The binder covers a surface where exposed strands meet a short helix and neighbouring loops, and where nonpolar side chains lie among several arginines. This surface belongs to the sulfur carrier subunit of bacterial molybdopterin synthase. All structures and binding effects described here are computed, and none has been measured.

Target sequence: MSTVKFPSVLRANVGGAREVEAGGSTIGEVLDALVAAYPALRDQLFTDEGELNRFVNVYLNGQDVRYLDGPSTPVAAADEVRLLPAMAGGAGEARRTASGETRRSWGDEAWRPAAR

Starting sequence of the 80-residue minibinder: SMLSDQDMIDAFLEMATDQFEDIMNNGGSEAKIKMVLENFEEWMAGLKRRAKESPAYHDDYMEAAKQVDRMYKKVAKLLQ

Structure prediction before any mutation:
């Protein structure tokens, strides 16, 4: 099982816990397990269509999973999964990499792996 | 059902502080330190963008970005 850590704003939805253990071998499975255990998280984590809410980012061991395999990113025991509100905004802006490479993606804050 | 501006600010400062304290107390590989710095850069940019979008909370967002910047500078010194 992996450890899932929550920002303070989501802790009411998990009974006040700062972190929980969740099953699952991918990020998608971990998030599904969280919603199964804490149904109040559903509308915070997922859209009505079942996609990850664009206002939530997921980090695996400090790394944004958009730059991994997204929901298919493998998760091992001892891994740390952390949820954070997404701060993406502004038309035409996209995240930058530390290497200075730039990809602009306006309105595309939904769950997608980065190109490259 | 949506996060307030204060909730957004609190969530980002909490996350940045947790990563900052982990690095400063426990250290980390060069790769981990760079990953934390990249997160801080992204979060500072997002906080400043939110400042433009939320005039009533502009100063609060800008102050949060400055706090992340101070943590950024301290962590960045570890790569020198």
């Amino acid at each position: 099982m992996s450890t899932v850590k929550f920002p303070s704003v989501l802790r009411a939805n998990v009974g006040g816990a700062r972190e929980v253990e969740a099953g699952g071998s991918t990020i998608g499975e971990v998030l599904d397990a969280l919603v199964a255990a804490y149904p109040a998280l559903r509308d915070q984590l997922f859209t009505d269509e079942g996609e990850l809410n664009r206002f939530v980012n997921v980090y695996l061991n400090g790394q944004d999973v958009r730059y991994l395999d997204g929901p298919s990113t493998p998760v091992a025991a001892a891994d740390e999964v952390r949820l954070l509100p997404a701060m993406a905004g502004g038309a035409g802006e996209a995240r930058r990499t530390a290497s200075g490479e730039t990809r602009r993606s306006w309105g595309d804050e939904a769950w997608r792996p980065a190109a490259r | 059902s949506m996060l307030s501006d204060q909730d957004m600010i609190d969530a980002f400062l909490e996350m940045a502080t947790d990563q900052f304290e982990d690095i400063m107390n426990n250290g980390g590989s060069e790769a981990k330190i760079k990953m934390v710095l990249e997160n801080f850069e992204e979060w500072m940019a997002g906080l400043k963008r939110r400042a433009k979008e939320s005039p009533a909370y502009h100063d609060d967002y800008m102050e949060a970005a400055k706090q992340v910047d101070r943590m950024y500078k301290k962590v960045a010194k570890l790569l020198q």

Each candidate carries mutations in the binder and is compared with its parent, the best design so far, called the incumbent.

## Candidate 1: position 15

The mutation p.Met15Phe lies in helix 1. The starting design cannot be placed reliably on the target, so the methionine's contacts are unknown. The predicted effect on binding is an improvement, and this candidate becomes the incumbent. Phe15 rests against target Tyr59, Arg82 and Leu84, where a rigid, flat ring probably suits the strand surface.

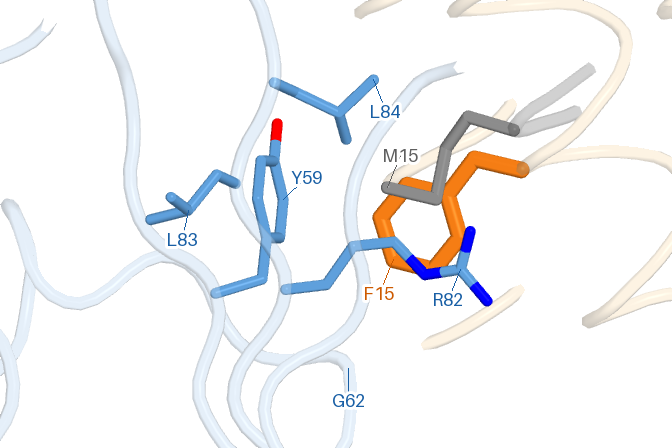
The p.Met15Phe site, with the old side chain gray, the new one orange, and target residues including Tyr59, Arg82 and Leu84 blue. These views use one predicted model apiece and draw its polar contacts as dashes; the text goes by what most predictions agree on, which may be fewer bonds.

## Candidate 2: position 8

In helix 1, p.Met8Ile replaces a methionine lying against target Pro85 and Met87. The modelled association seems to hold, and the incumbent stays. Ile8 keeps only the proline contact, while binder Arg50 gains a hydrogen bond to the backbone of target Ala86, perhaps offsetting the loss.

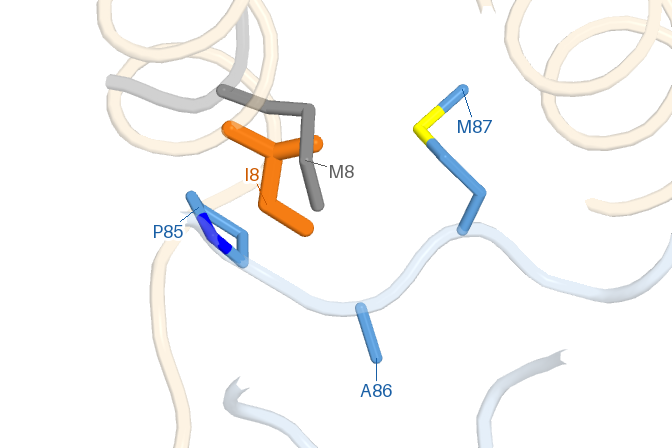
The p.Met8Ile site beside target Pro85, Ala86 and Met87.

## Candidate 3: position 11

The mutation p.Ala11Gly removes a helix 1 methyl group that sits on target Pro85. This binder underperforms the incumbent in the prediction. Gly11 merely grazes target Leu84, and the likely costs are lost packing and a less stable helix.

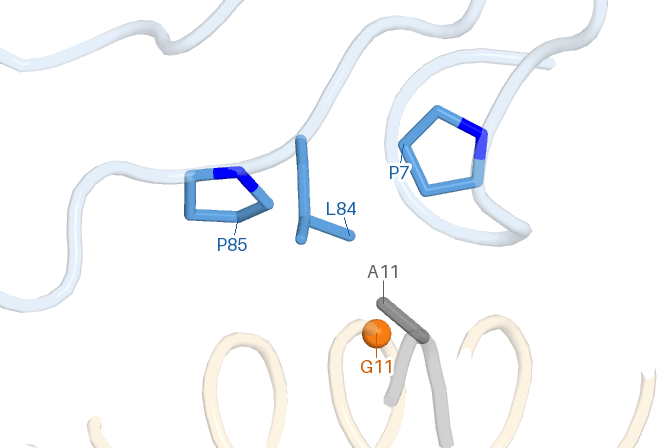
The p.Ala11Gly site beside target Pro7, Leu84 and Pro85.

## Candidate 4: positions 15 and 35

In p.Phe15Trp/p.Met35Tyr, the ring on target Tyr59, Arg82 and Leu84 changes along with a helix 2 methionine touching target Gly62 and Gln63. The pair is predicted to reduce affinity relative to the incumbent. No dependable binding arrangement emerges. Either bulkier side chain could crowd the interface, but their effects cannot be separated.

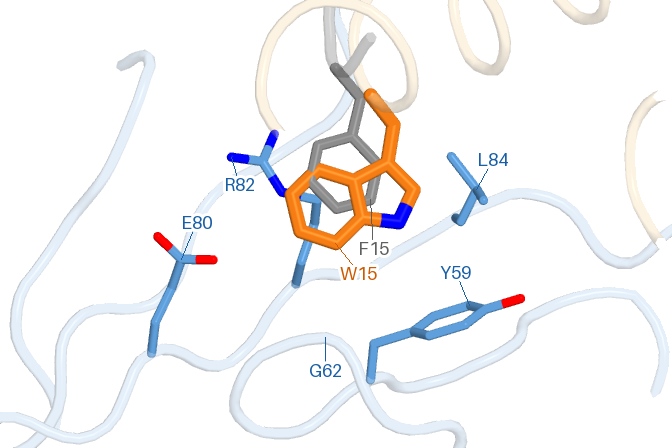
The p.Phe15Trp site beside target Tyr59, Arg82 and Leu84.

## Candidate 5: position 14

The mutation p.Glu14Tyr replaces a helix 1 glutamate that forms a salt bridge with target Arg11. Introduced into the incumbent, it produces a large loss in computed binding, and the binder's placement becomes uncertain. Losing the charge pair probably contributes, and the bulky ring may add a penalty.

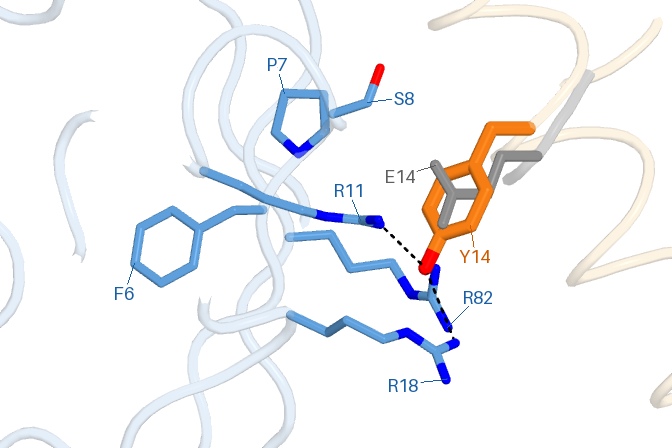
The p.Glu14Tyr site beside target Arg11, Arg18 and Arg82.

## Candidate 6: position 50

In helix 2, p.Arg50Leu replaces an arginine leaning on target Met87. The predicted effect, judged against the incumbent, is neutral, and the mutation is not kept. Leu50 touches the same methionine, suggesting that this contact needs no charge. Binder Glu14 gains hydrogen bonds to target Ser8, and binder Trp43 meets target Leu84, without evident benefit.

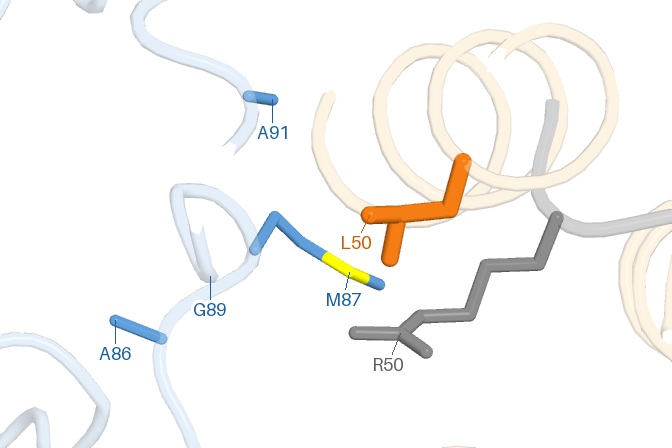
The p.Arg50Leu site beside target Ala86 and Met87.

## Candidate 7: positions 12 and 38

The pair p.Phe12Arg/p.Glu38Gly alters both helices. Phe12, in helix 1, covers target Leu84, Pro85 and Met87, whereas Glu38, in helix 2, has no persistent target partner. The modelled association seems to improve, and both mutations enter the incumbent.

Arg12 still lies along target Leu84 and Met87 and donates a hydrogen bond to the Pro85 backbone, while Gly38 stays out of contact. Binder Trp43 gains target Leu84, and binder Met8 loses target Pro85. Arginine's aliphatic stem and polar tip plausibly suit this site, but neither mutation can be credited alone.

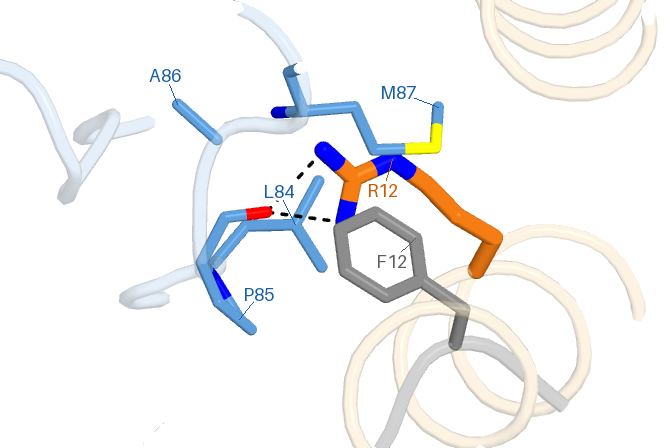
The p.Phe12Arg site beside target Leu84, Pro85 and Met87.

## Candidate 8: position 2

In the amino-terminal loop, p.Met2Ile replaces a methionine contacting target Val9, Leu10 and Gln44. This binder performs like the incumbent in the prediction and is set aside. Ile2 only brushes target Gln44, so the methionine's contacts appear to contribute little.

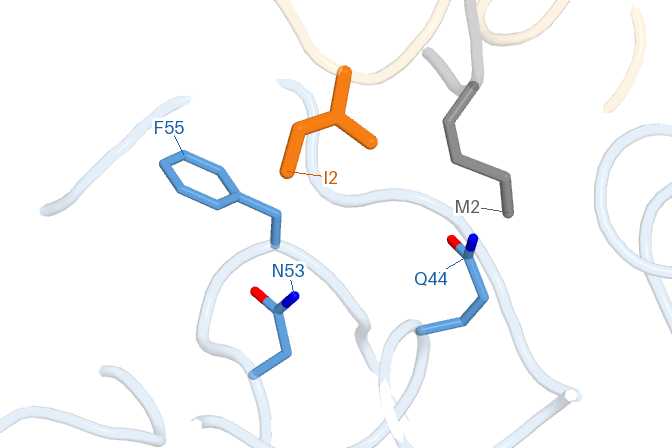
The p.Met2Ile site beside target Gln44 and Phe55, with the old binder superimposed on the new pose.

## Candidate 9: positions 49 and 50

The pair p.Arg49Met/p.Arg50Met removes two charges from helix 2, where Arg49 skims target Met87 and Arg50 rests on it. It is predicted to preserve affinity, and the incumbent stands. Met49 makes no lasting contact, while Met50 touches target Met87 and Ala88. Nonpolar contact again seems sufficient at position 50.

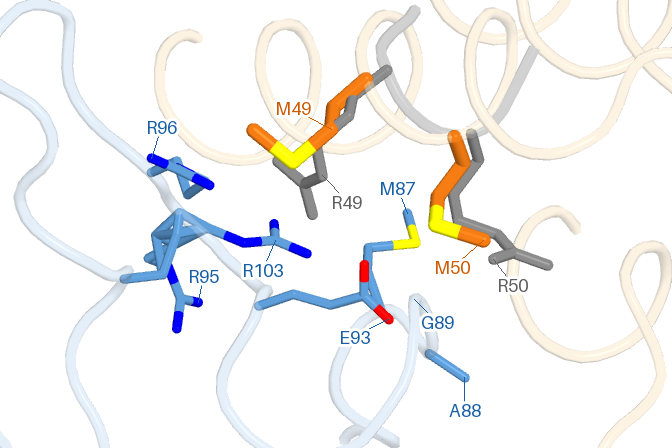
The p.Arg49Met/p.Arg50Met sites beside target Met87, Ala88 and Glu93.

## Candidate 10: position 47

The mutation p.Leu47Phe enlarges another helix 2 neighbour of target Met87. It produces no net change in computed binding and is not retained. Phe47 keeps that contact. Binder Met8 regains target Pro85 and binder Arg12 hydrogen-bonds to target Tyr59, but binder Trp43 leaves target Leu84, so the adjustments may cancel.

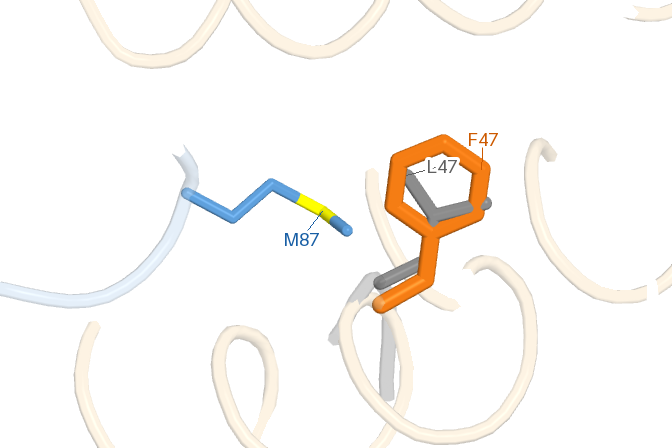
The p.Leu47Phe site beside target Met87.

## Candidate 11: position 53

In helix 2, p.Glu53Tyr replaces a glutamate that just reaches target Gly90 and Ala91. The predicted effect is neutral, leaving the incumbent in place. Tyr53 finds no stable partner, and binder Arg49 forms a salt bridge with target Glu93. This peripheral region probably matters little.

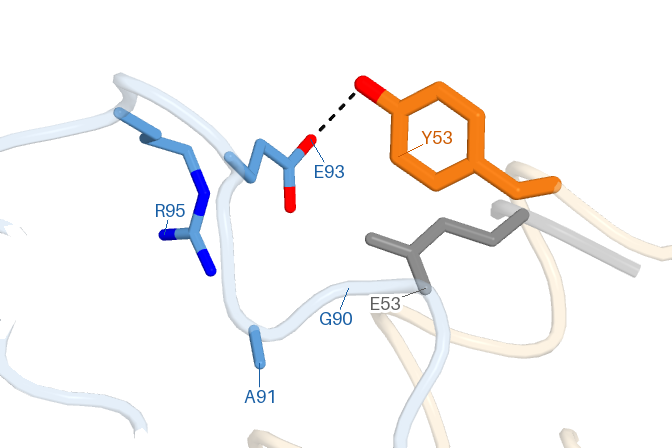
The p.Glu53Tyr site beside target Gly90, Ala91 and Glu93.

## Candidate 12: positions 12 and 47

In p.Arg12Thr/p.Leu47Phe, the arginine engaging target Leu84, Met87 and the Pro85 backbone changes along with the leucine on target Met87. The modelled association seems to hold, and the incumbent remains. The binder shifts, with Thr12 only lightly touching those three residues and Phe47 resting on the methionine. The arginine's hydrogen bond thus appears dispensable, at least alongside Phe47.

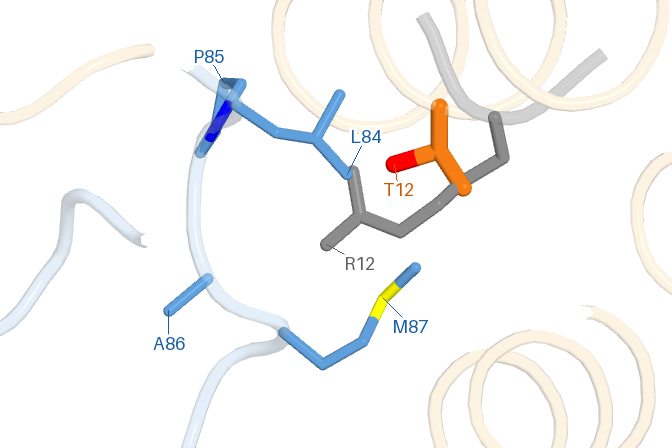
The p.Arg12Thr site beside target Leu84, Pro85 and Met87.

## Candidate 13: positions 11 and 19

The pair p.Ala11Met/p.Gln19Thr alters helix 1, where Ala11 sits on target Pro85 and Gln19 grazes target Gly62. This binder falls far below the incumbent in the prediction. Met11 reaches target Pro7, Val9, Leu84 and Pro85, while Thr19 has no sustained contact. The wider contacts do not explain the loss. Methionine may overfill a tight space, although the threonine could also be responsible.

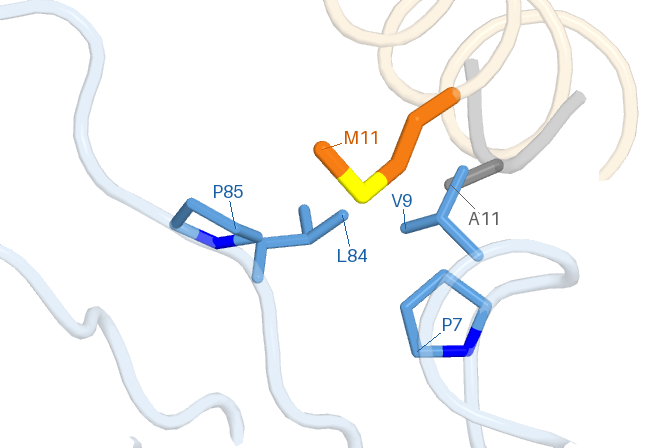
The p.Ala11Met site beside target Pro7, Val9, Leu84 and Pro85.

## Candidate 14: position 14

The mutation p.Glu14Gln replaces the carboxylate paired with target Arg11 by a neutral amide. Compared with the incumbent, it is predicted to reduce affinity. Gln14 holds no target partner, and binder Trp43 loses target Leu84. Because glutamine nearly preserves the shape, the result points to charge, consistent with the loss for tyrosine.

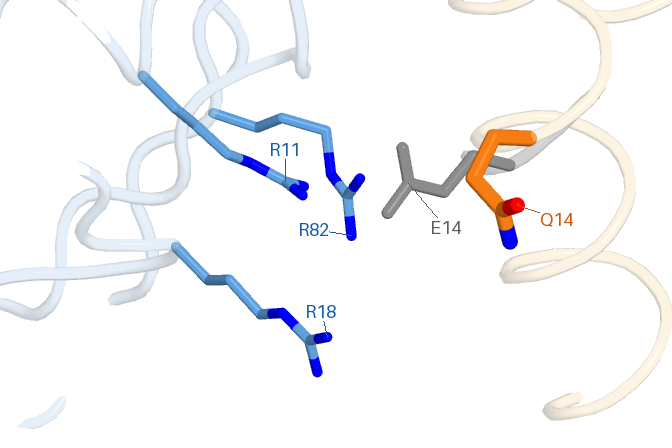
The p.Glu14Gln site beside target Arg11, Arg18 and Arg82.

## Candidate 15: position 3

In the amino-terminal loop, p.Leu3Phe replaces a leucine touching target Phe55 and Pro85. Introduced into the incumbent, it produces a large gain in computed binding and is carried forward. Phe3 keeps both contacts and adds target Val9, Leu10 and Val56, while binder Met2 settles against target Phe55. The ring probably fills this hydrophobic hollow more completely than leucine.

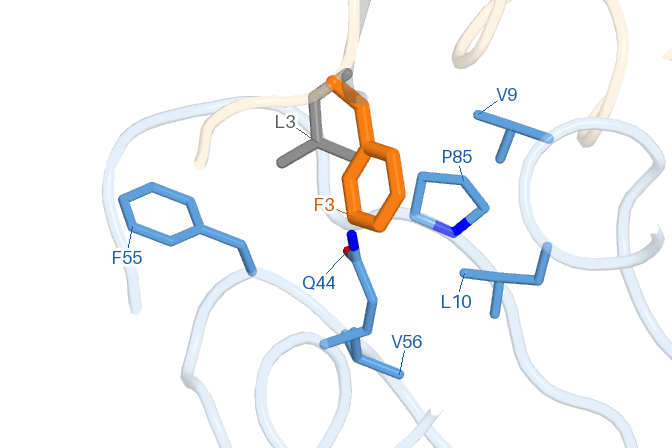
The p.Leu3Phe site beside target Val9, Leu10, Phe55, Val56 and Pro85.

## Candidate 16: positions 12 and 47

The pair p.Arg12Thr/p.Leu47Phe now enters the binder bearing Phe3. Beforehand, Arg12 engages target Leu84, Met87 and the Pro85 backbone, and Leu47 touches target Met87. The predicted effect is neutral, and the incumbent stays. Thr12 skims target Leu84 and Met87, while binder Phe47 and now Trp43 both meet that methionine, possibly compensating.

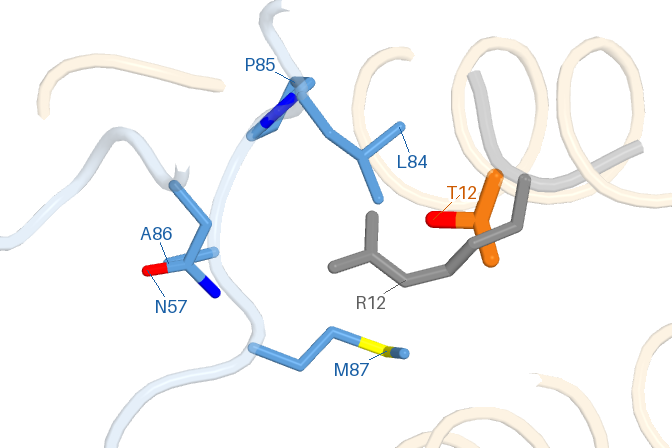
The p.Arg12Thr site beside target Asn57, Leu84 and Met87.

## The preferred interface

The best design is candidate 15, which carries p.Leu3Phe/p.Phe12Arg/p.Met15Phe/p.Glu38Gly. It ranks far above the start in predicted binding, and its interface is modelled with confidence.

Final sequence: SMFSDQDMIDARLEFATDQFEDIMNNGGSEAKIKMVLGNFEEWMAGLKRRAKESPAYHDDYMEAAKQVDRMYKKVAKLLQ

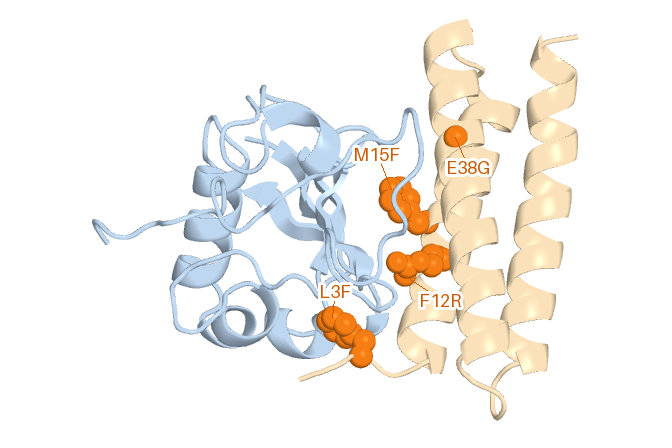
The final complex, with the target pale blue, the binder pale orange, and side chains that differ from the start as orange spheres.

The predictions favor phenylalanine at two binder positions: 3, among target Val9, Leu10, Phe55, Val56 and Pro85, and 15, across target Tyr59, Arg82 and Leu84. Between them they favor a compact alanine at 11 and a negative charge at 14, which in the final model pairs with target Arg11 and Arg18. Binder Asp18 pairs with target Arg82, and binder Trp43 hydrogen-bonds to target Tyr59, though neither is tested by mutation.

Around target Met87 the preferences are looser, with binder positions 8, 47 and 50 accepting alternative nonpolar side chains. Arg12 and Gly38 are supported only as a pair. The predictions argue against glycine at 11 and an uncharged residue at 14, and, less certainly because the evidence comes from double mutations, against added bulk at 11, 15 or 35.